Our target was a mixed lineage kinase domain-containing protein from an unclassified Rotaria.

Target sequence: MSSSIKVRIIGKRAQIQTNVSQVQTNKFQCQRLCLRIDQLIDPVERLEHASSIFIRQETRSIIDNLLQCLDDCNNFIEKFKSSTECCNQEINEYENDCEKFEELNKRLSELGQDLCLGLNIQELFNQKQDREDQKQDLEELNKISQKLLQSSRH

Starting minibinder: GMSGEEKKQVHELKAVIMYRVKKRGVETLEQARALLDEAEQIGLNVVRANAPEMSPEEAERQFANMREVWAGISRQFTAYIAQKMRERAAAQ

Co-folded model of the target and the binder:
Amino acid sequence: MSSSIKVRIIGKRAQIQTNVSQVQTNKFQCQRLCLRIDQLIDPVERLEHASSIFIRQETRSIIDNLLQCLDDCNNFIEKFKSSTECCNQEINEYENDCEKFEELNKRLSELGQDLCLGLNIQELFNQKQDREDQKQDLEELNKISQKLLQSSRH
Amino acid sequence: GMSGEEKKQVHELKAVIMYRVKKRGVETLEQARALLDEAEQIGLNVVRANAPEMSPEEAERQFANMREVWAGISRQFTAYIAQKMRERAAAQ
Repeated sequence: MSSSIKVRIIGKRAQIQTNVSQVQTNKFQCQRLCLRIDQLIDPVERLEHASSIFIRQETRSIIDNLLQCLDDCNNFIEKFKSSTECCNQEINEYENDCEKFEELNKRLSELGQDLCLGLNIQELFNQKQDREDQKQDLEELNKISQKLLQSSRH
Repeated sequence: GMSGEEKKQVHELKAVIMYRVKKRGVETLEQARALLDEAEQIGLNVVRANAPEMSPEEAERQFANMREVWAGISRQFTAYIAQKMRERAAAQ
């Protein structure tokens, strides 16, 4: 008995969340991937309800790419579960990690646009995402600074 | 010496800064300075909000520590941006 596409995506998202709970570094950026995945659940449900056989064939390709992207996210996150030398990272390593996060975020965003099937909401979607990212970044800097202060006061 | 936990938090600050630098397309030292100054001020505001619970001597140490952390991050990211600027100039 085959599971719905939504159920399969939720299952992989749960696997990713489990790994994110175990990361030792870059937890915020890993959590951002989870938030991006959460944004795709409603569009996936909308596509599952499409009745056209032609749309169902196009949906299969998009869903296969999404499932692969989720596996790639999970595999990348594994890197951060064992962070033995984070304090000695060179700036290029931060850049490489950031570029991989950006690649994965971009793939998720493009899949979200594909799932919306030509609705002309891409400009609004990108603007909302950018504003939310800026707000979240500043909140995270505040949280990290609080933890740094607590660690420093001993 | 920073503790292991302090180093972990400094690592997380750098990860956030690298994301913001790349996302905003920071290309100049002026842009980098503005971004770094904003982040440092958040850190200093955290110390300020907690200072009433500290002795004056501890508060001064915590302000100095936060400034030292950001001085290190700023040197690292300023050097990174300067190198990217040189690479762009050489490619022309």

Every structure and outcome here was predicted by computer, and none was measured in an assay.

## Mutant 1: E5A

Let's begin in the binder's first helix, where E5A removed a glutamate that rested against the target's S151. In this binder, the mutation did not alter predicted binding. Alanine hardly reached S151, so that contact was probably worth little. The starting design remained the running best.

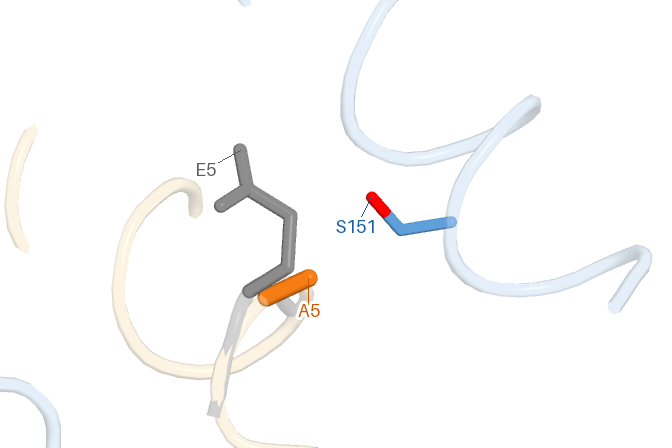
E5A beside the target's S151, with the old side chain in gray, the new one in orange and target residues in blue. Dashes in these pictures mark polar contacts in a single prediction; the text counts only contacts that most of the models share.

## Mutant 2: M54I

M54I changed a loop residue that lay against the target's L149 and R153. Carrying it, the binder was predicted to attach about as firmly. Isoleucine made no lasting contact, and binder E58 lost its salt bridge to target R153, though new packing elsewhere may have compensated. The mutation was not kept.

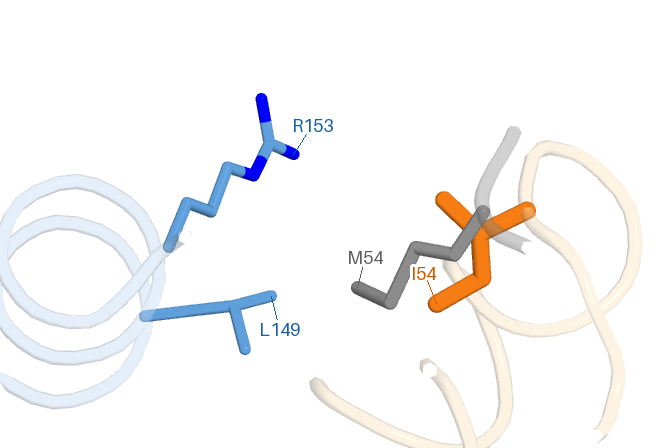
M54I with the target's L149 and R153.

## Mutant 3: E5D and Q76E

E5D shortened the side chain on target S151, while Q76E, in helix 3, put a charge on the one against target I91. With both in place, the modelled binder held the target much as before. Both contacts faded, and binder K22 picked up target E102. Neither mutation went forward.

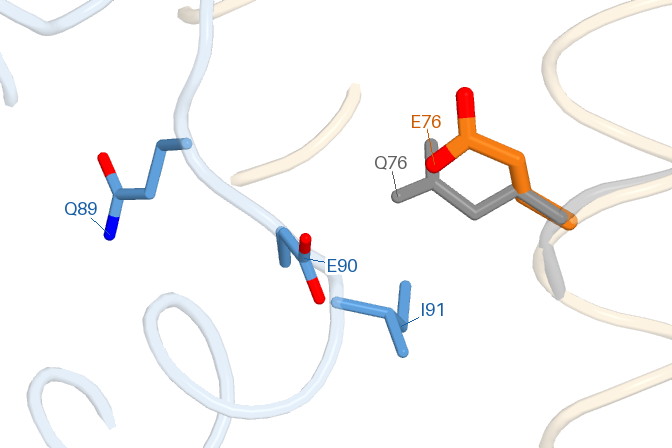
Q76E with the target's Q89, E90 and I91.

## Mutant 4: L13R and K84S

L13R replaced a helix 1 leucine touching target I144, and K84S removed a helix 3 lysine paired with target E95. Together they reduced predicted binding, and the binder could not be placed reliably. Forcing a charge into a hydrophobic contact could have been costly, as could losing a salt bridge. Both were dropped.

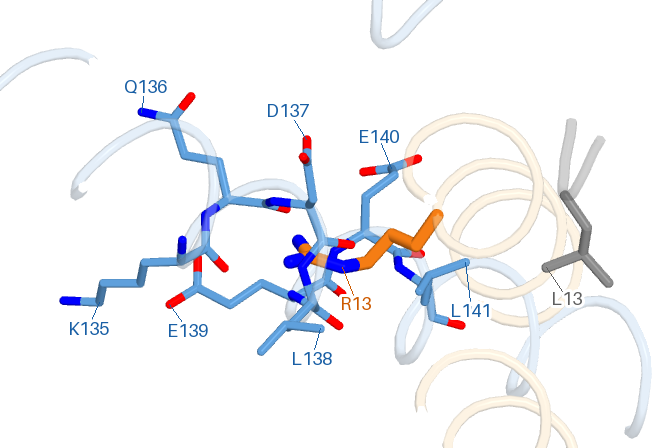
L13R laid onto the earlier design's pose, with target residues K135 through L141.

## Mutant 5: Q62N

Q62N shortened a helix 3 glutamine that touched the target's L149, S152 and R153 and hydrogen-bonded to that serine. Carrying it, the binder was expected to attach with about equal firmness. Asparagine kept only the L149 contact, suggesting that those hydrogen bonds added little, perhaps because water could replace them. The running best stood.

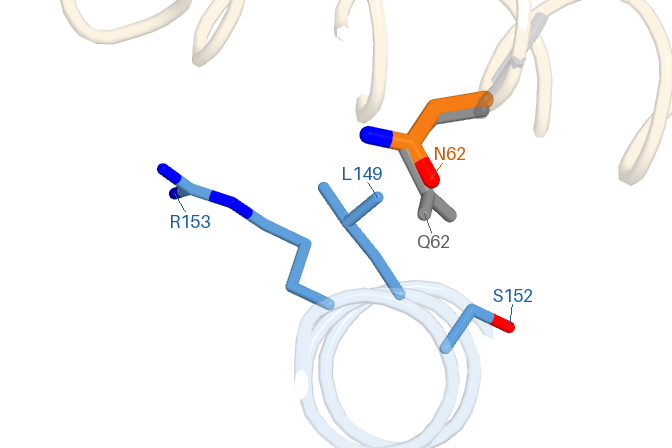
Q62N with the target's L149, S152 and R153.

## Mutant 6: K14L and R20D

In helix 1, K14L replaced a lysine lying on target Y94, and R20D reversed a charge paired with target D137. With these substitutions, the binder was predicted to bind far more loosely. No trustworthy arrangement of the complex emerged. An aspartate facing D137 would plausibly be repelled, but the lost lysine may also have mattered. The pair was discarded.

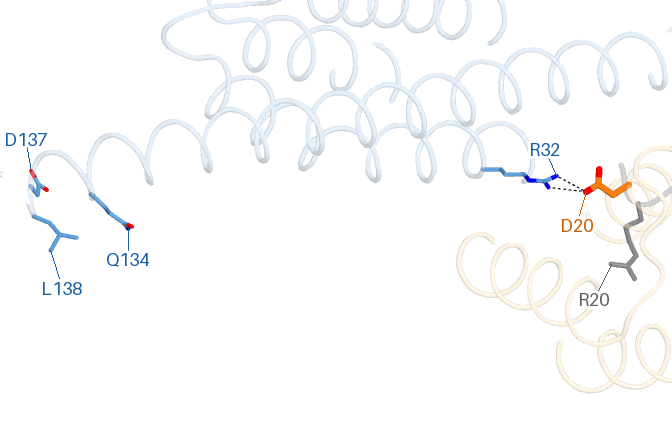
R20D with the target's R32, Q134, D137 and L138.

## Mutant 7: H11V and M54A

H11V replaced a helix 1 histidine that touched the target's T25, C86 and Y94 and hydrogen-bonded to its N26, Q89 and Y94. M54A trimmed the loop residue on target L149 and R153. In this binder, the pair left predicted binding essentially unchanged. Valine preserved the packing without the hydrogen bonds, while alanine lost touch with the target. Filling the space at position 11 may have been enough. Neither was retained.

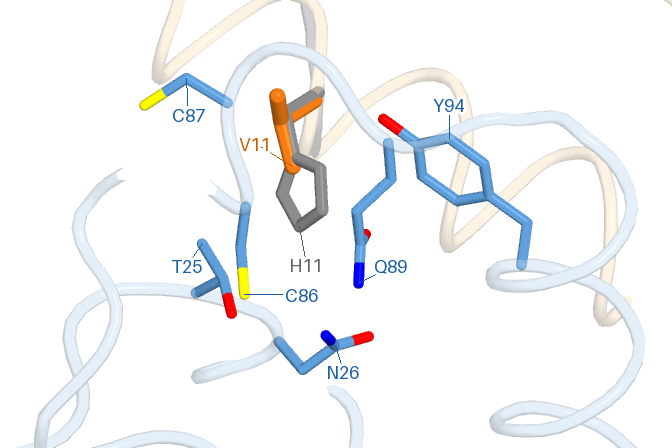
H11V among the target's T25, N26, C86, Q89 and Y94.

## Mutant 8: E12R and M66V

E12R reversed the charge of a helix 1 glutamate that touched target T25 and I144 and hydrogen-bonded to the backbone of target N26. M66V shortened a helix 3 residue on target L148. Carrying both, the binder was predicted to attach less firmly. Its position was too uncertain to read contacts from, though arginine cannot accept a hydrogen bond as glutamate does, and valine lacks methionine's reach. Both were set aside.

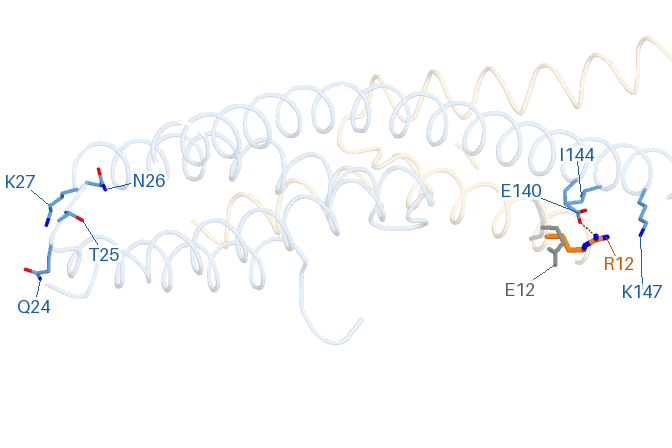
E12R near the target's T25, N26, I144 and K147.

## Mutant 9: N50L and V69F

N50L, in helix 2, and V69F, in helix 3, added hydrophobic bulk at positions touching target L149 and L148, respectively. With both introduced, the modelled binder bound about as before. Each kept its partner, while helix 1 gained contacts at E12 and L13 and lost some at E5 and E6, possibly an even trade. The starting design was still the running best.

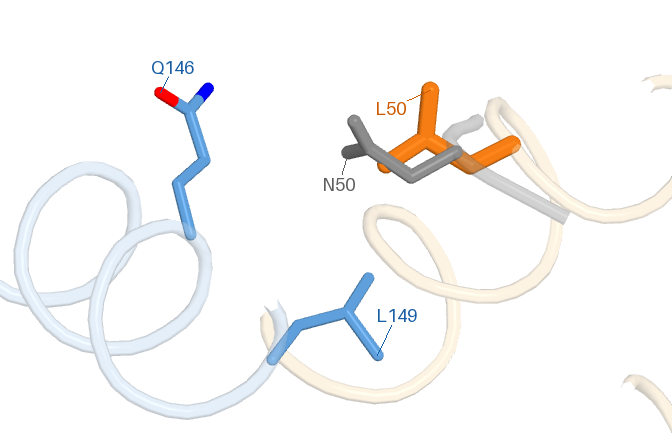
N50L with the target's Q146 and L149.

## Mutant 10: V16T

V16T swapped a methyl group for a hydroxyl where helix 1 met target L141. In this binder, it boosted predicted binding. Threonine still leaned on L141, and binder H11 lost its hydrogen bond to target Q89, so the contacts did not explain the gain. This mutant became the running best.

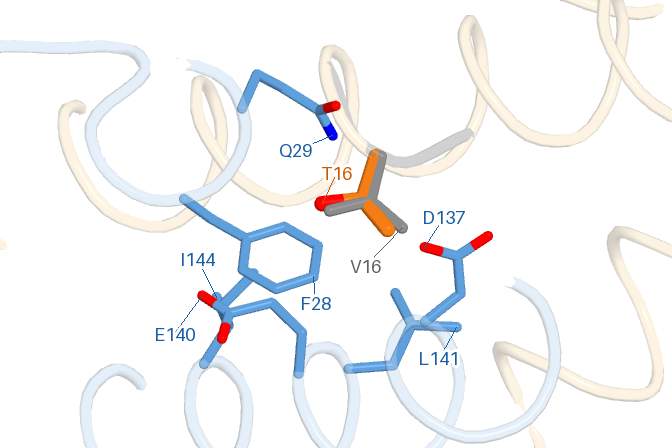
V16T with the target's F28, Q29, D137, E140, L141 and I144.

## Mutant 11: E38L and Q76K

E38L changed a helix 2 glutamate that only grazed target L138, and Q76K replaced the glutamine on target I91. Carrying them, the binder was expected to attach less firmly. Neither new side chain did more than brush its neighbor. Binder H11 regained its bond to target Q89, but binder K23 lost a salt bridge to target E102. That loss or the weaker I91 packing may have hurt, and the pair was left behind.

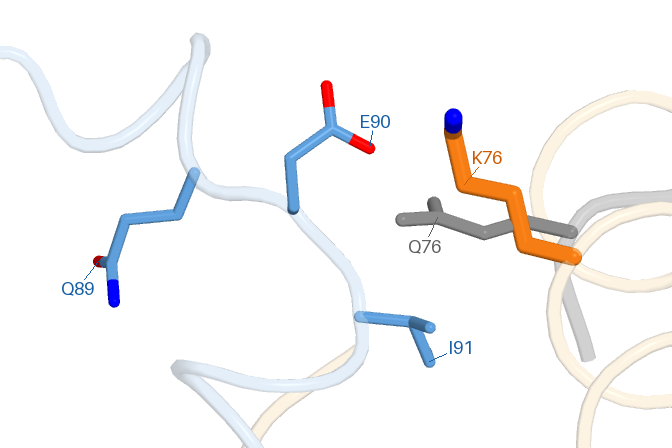
Q76K with the target's Q89, E90 and I91.

## Mutant 12: K22R and Q83R

K22R replaced a helix 1 lysine that formed salt bridges with target E95 and E99 and touched target C98. Q83R changed a helix 3 residue with no stable partner. Once both were in, the binder was predicted to bind more tightly.

Binder R22 kept the lysine's partners and added a salt bridge to target E102, while binder R83 hydrogen-bonded to target N92 and paired with E95. Binder K23 gave up E102, and binder Y19 lost a hydrogen bond to target R32. Arginine's broad charged group probably suited this cluster of glutamates, although neither mutation was tested alone. Both joined V16T in the running best.

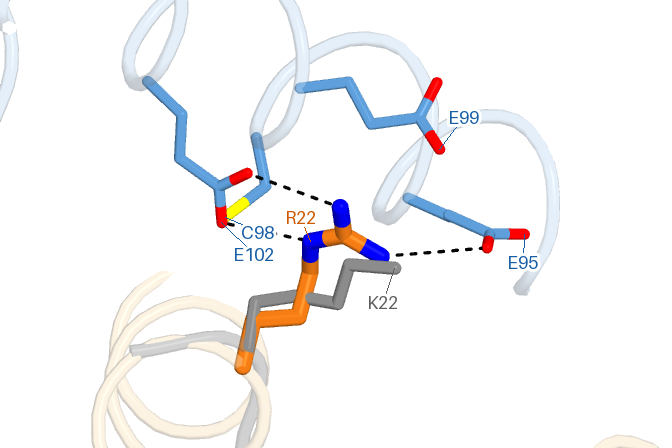
K22R with the target's E95, C98, E99 and E102.

## Mutant 13: Q76E

Q76E now came alone, again replacing the glutamine against target I91. In this binder, it reduced predicted binding. Glutamate scarcely touched I91, and its charge may have been unwelcome near target E90. Remember that it had been tolerated alongside E5D in the starting design, so its cost apparently depended on the rest of the sequence. Glutamine stayed.

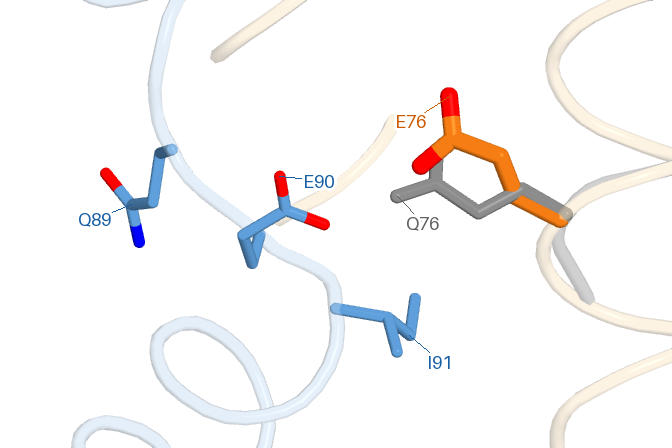
Q76E beside the target's Q89, E90 and I91.

## Mutant 14: D37E and G43V

In helix 2, D37E lengthened a residue with no regular target contact, and G43V replaced a glycine that skimmed target S145. Carrying both, the modelled binder attached less firmly. Neither position gained a contact. Elsewhere, binder V10 took over from V69 on target L148, and binder M66 reached target L149. Valine's bulk may have shifted the helices, but the contacts gave no clear cause. Neither was kept.

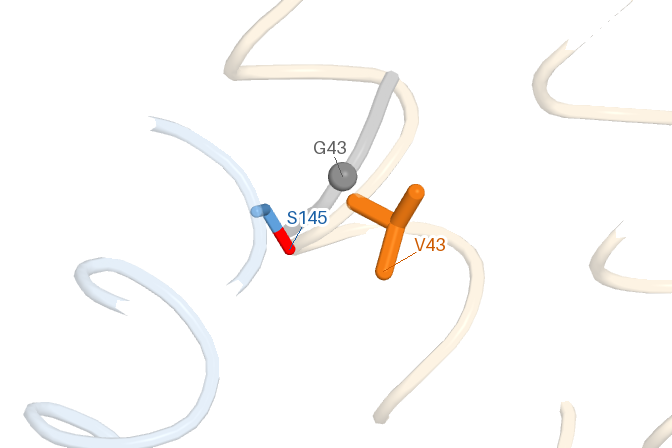
G43V with the target's S145.

## Mutant 15: E6D and A15S

Back in helix 1, E6D shortened a glutamate touching target L148, S151 and S152, and A15S added a hydroxyl to the alanine on target Y94. With these in place, the binder was predicted to bind more loosely. Aspartate hydrogen-bonded to target S151 and serine to target N26, but both positions lost packing, which the new bonds perhaps could not repay. The running best was unchanged.

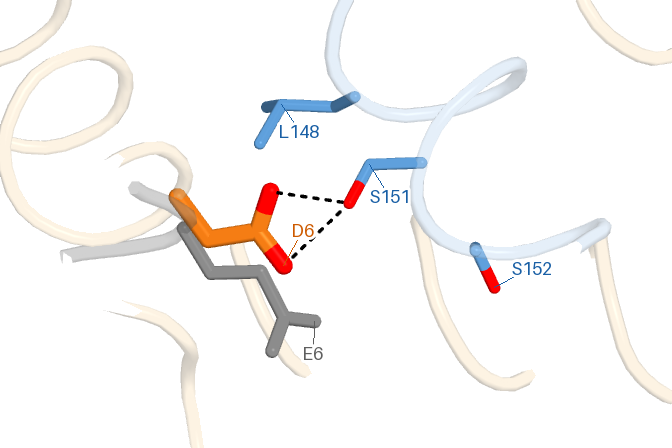
E6D with the target's L148, S151 and S152.

## Mutant 16: Q9V and Q76E

Q9V replaced a helix 1 glutamine lying on target K147 and L148, and Q76E again changed the neighbor of target I91. In this binder, the pair sharply reduced predicted binding. Valine added a contact with target I144, while glutamate lost steady contact altogether. The drop exceeded that for Q76E alone, suggesting that valine contributed, possibly because it is less at home in a helix. Both were dropped.

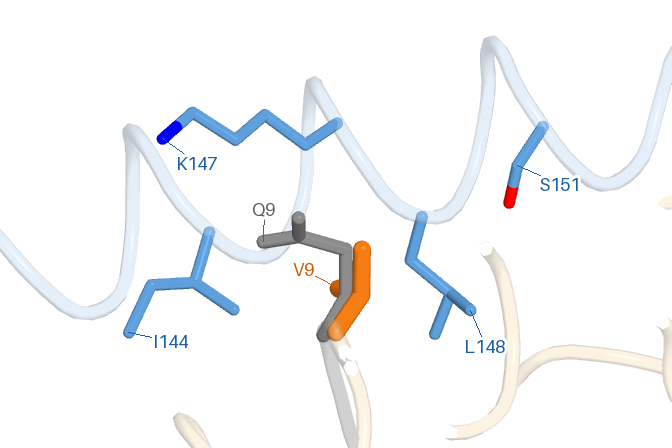
Q9V with the target's I144, K147, L148 and S151.

## Mutant 17: R20L and A64E

R20L removed a helix 1 arginine that touched target D137 and L138 and formed a salt bridge with the former. A64E changed a helix 3 residue without a steady target contact. Carrying both, the binder was predicted to attach more firmly.

Leucine still rested on D137, and binder E64 found no partner on the target. Binder K23 moved its salt bridge from target D130 to D137, despite coming near the positive target R32. Binder Y19 hydrogen-bonded to R32 instead of target D133 and left target C98. This rearrangement may have helped, though neither mutation could be credited alone. Both entered the running best.

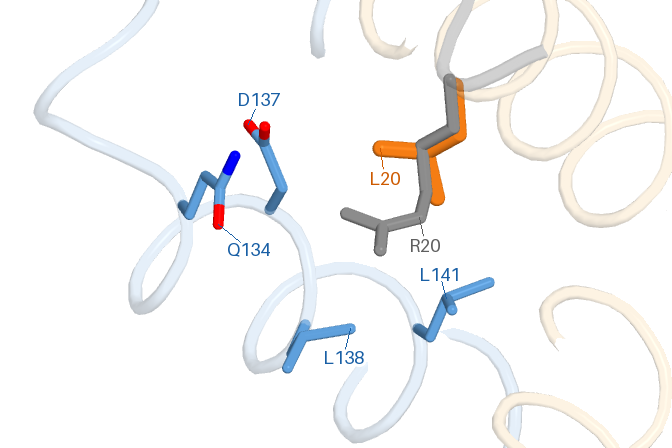
R20L with the target's Q134, D137, L138 and L141.

## What this target wanted

The best design overall carried V16T, R20L, K22R, A64E and Q83R, and was predicted to bind far better than the start, with a confidently modelled interface.

Final sequence: GMSGEEKKQVHELKATIMYLVRKRGVETLEQARALLDEAEQIGLNVVRANAPEMSPEEAERQFENMREVWAGISRQFTAYIARKMRERAAAQ

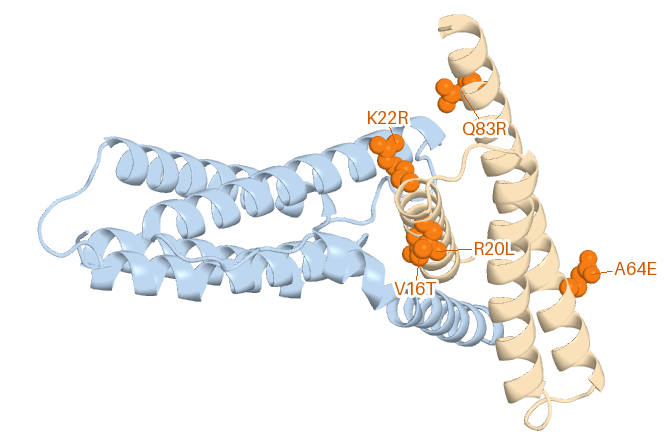
The whole final complex, with the target in pale blue, the binder in pale orange and side chains that differ from the start as orange spheres.

So what did the predictions favor? Binder helix 1 carried much of the interface, with hydrophobic L13 on target I144, small A15 and longer M18 on target Y94, and E12 bonded to the target's backbone at N26. Threonine was preferred to valine at binder position 16, the only gain traced to a single mutation. Arginines at binder positions 22 and 83 were favored together, facing the target's acidic E95, E99 and E102 and nearby N92. Leucine at position 20 was favored in company with E64, with binder K23 supplying the positive charge for target D137. The other helices added packing, including binder I42 on target L138 and L141, M66 on target L148, and neutral Q76 on target I91.

The predictions argued against a charge at binder position 76 in the improved designs. They also disfavored pairs of mutations that included an acid at 20, arginine at 12 or 13, valine at 9 or 43, or a trade of packing for hydrogen bonds at 6 and 15, though individual blame remained uncertain. Binder positions 5, 11, 50, 54, 62 and 69 tolerated the substitutions tried, so the predictions left the most freedom there.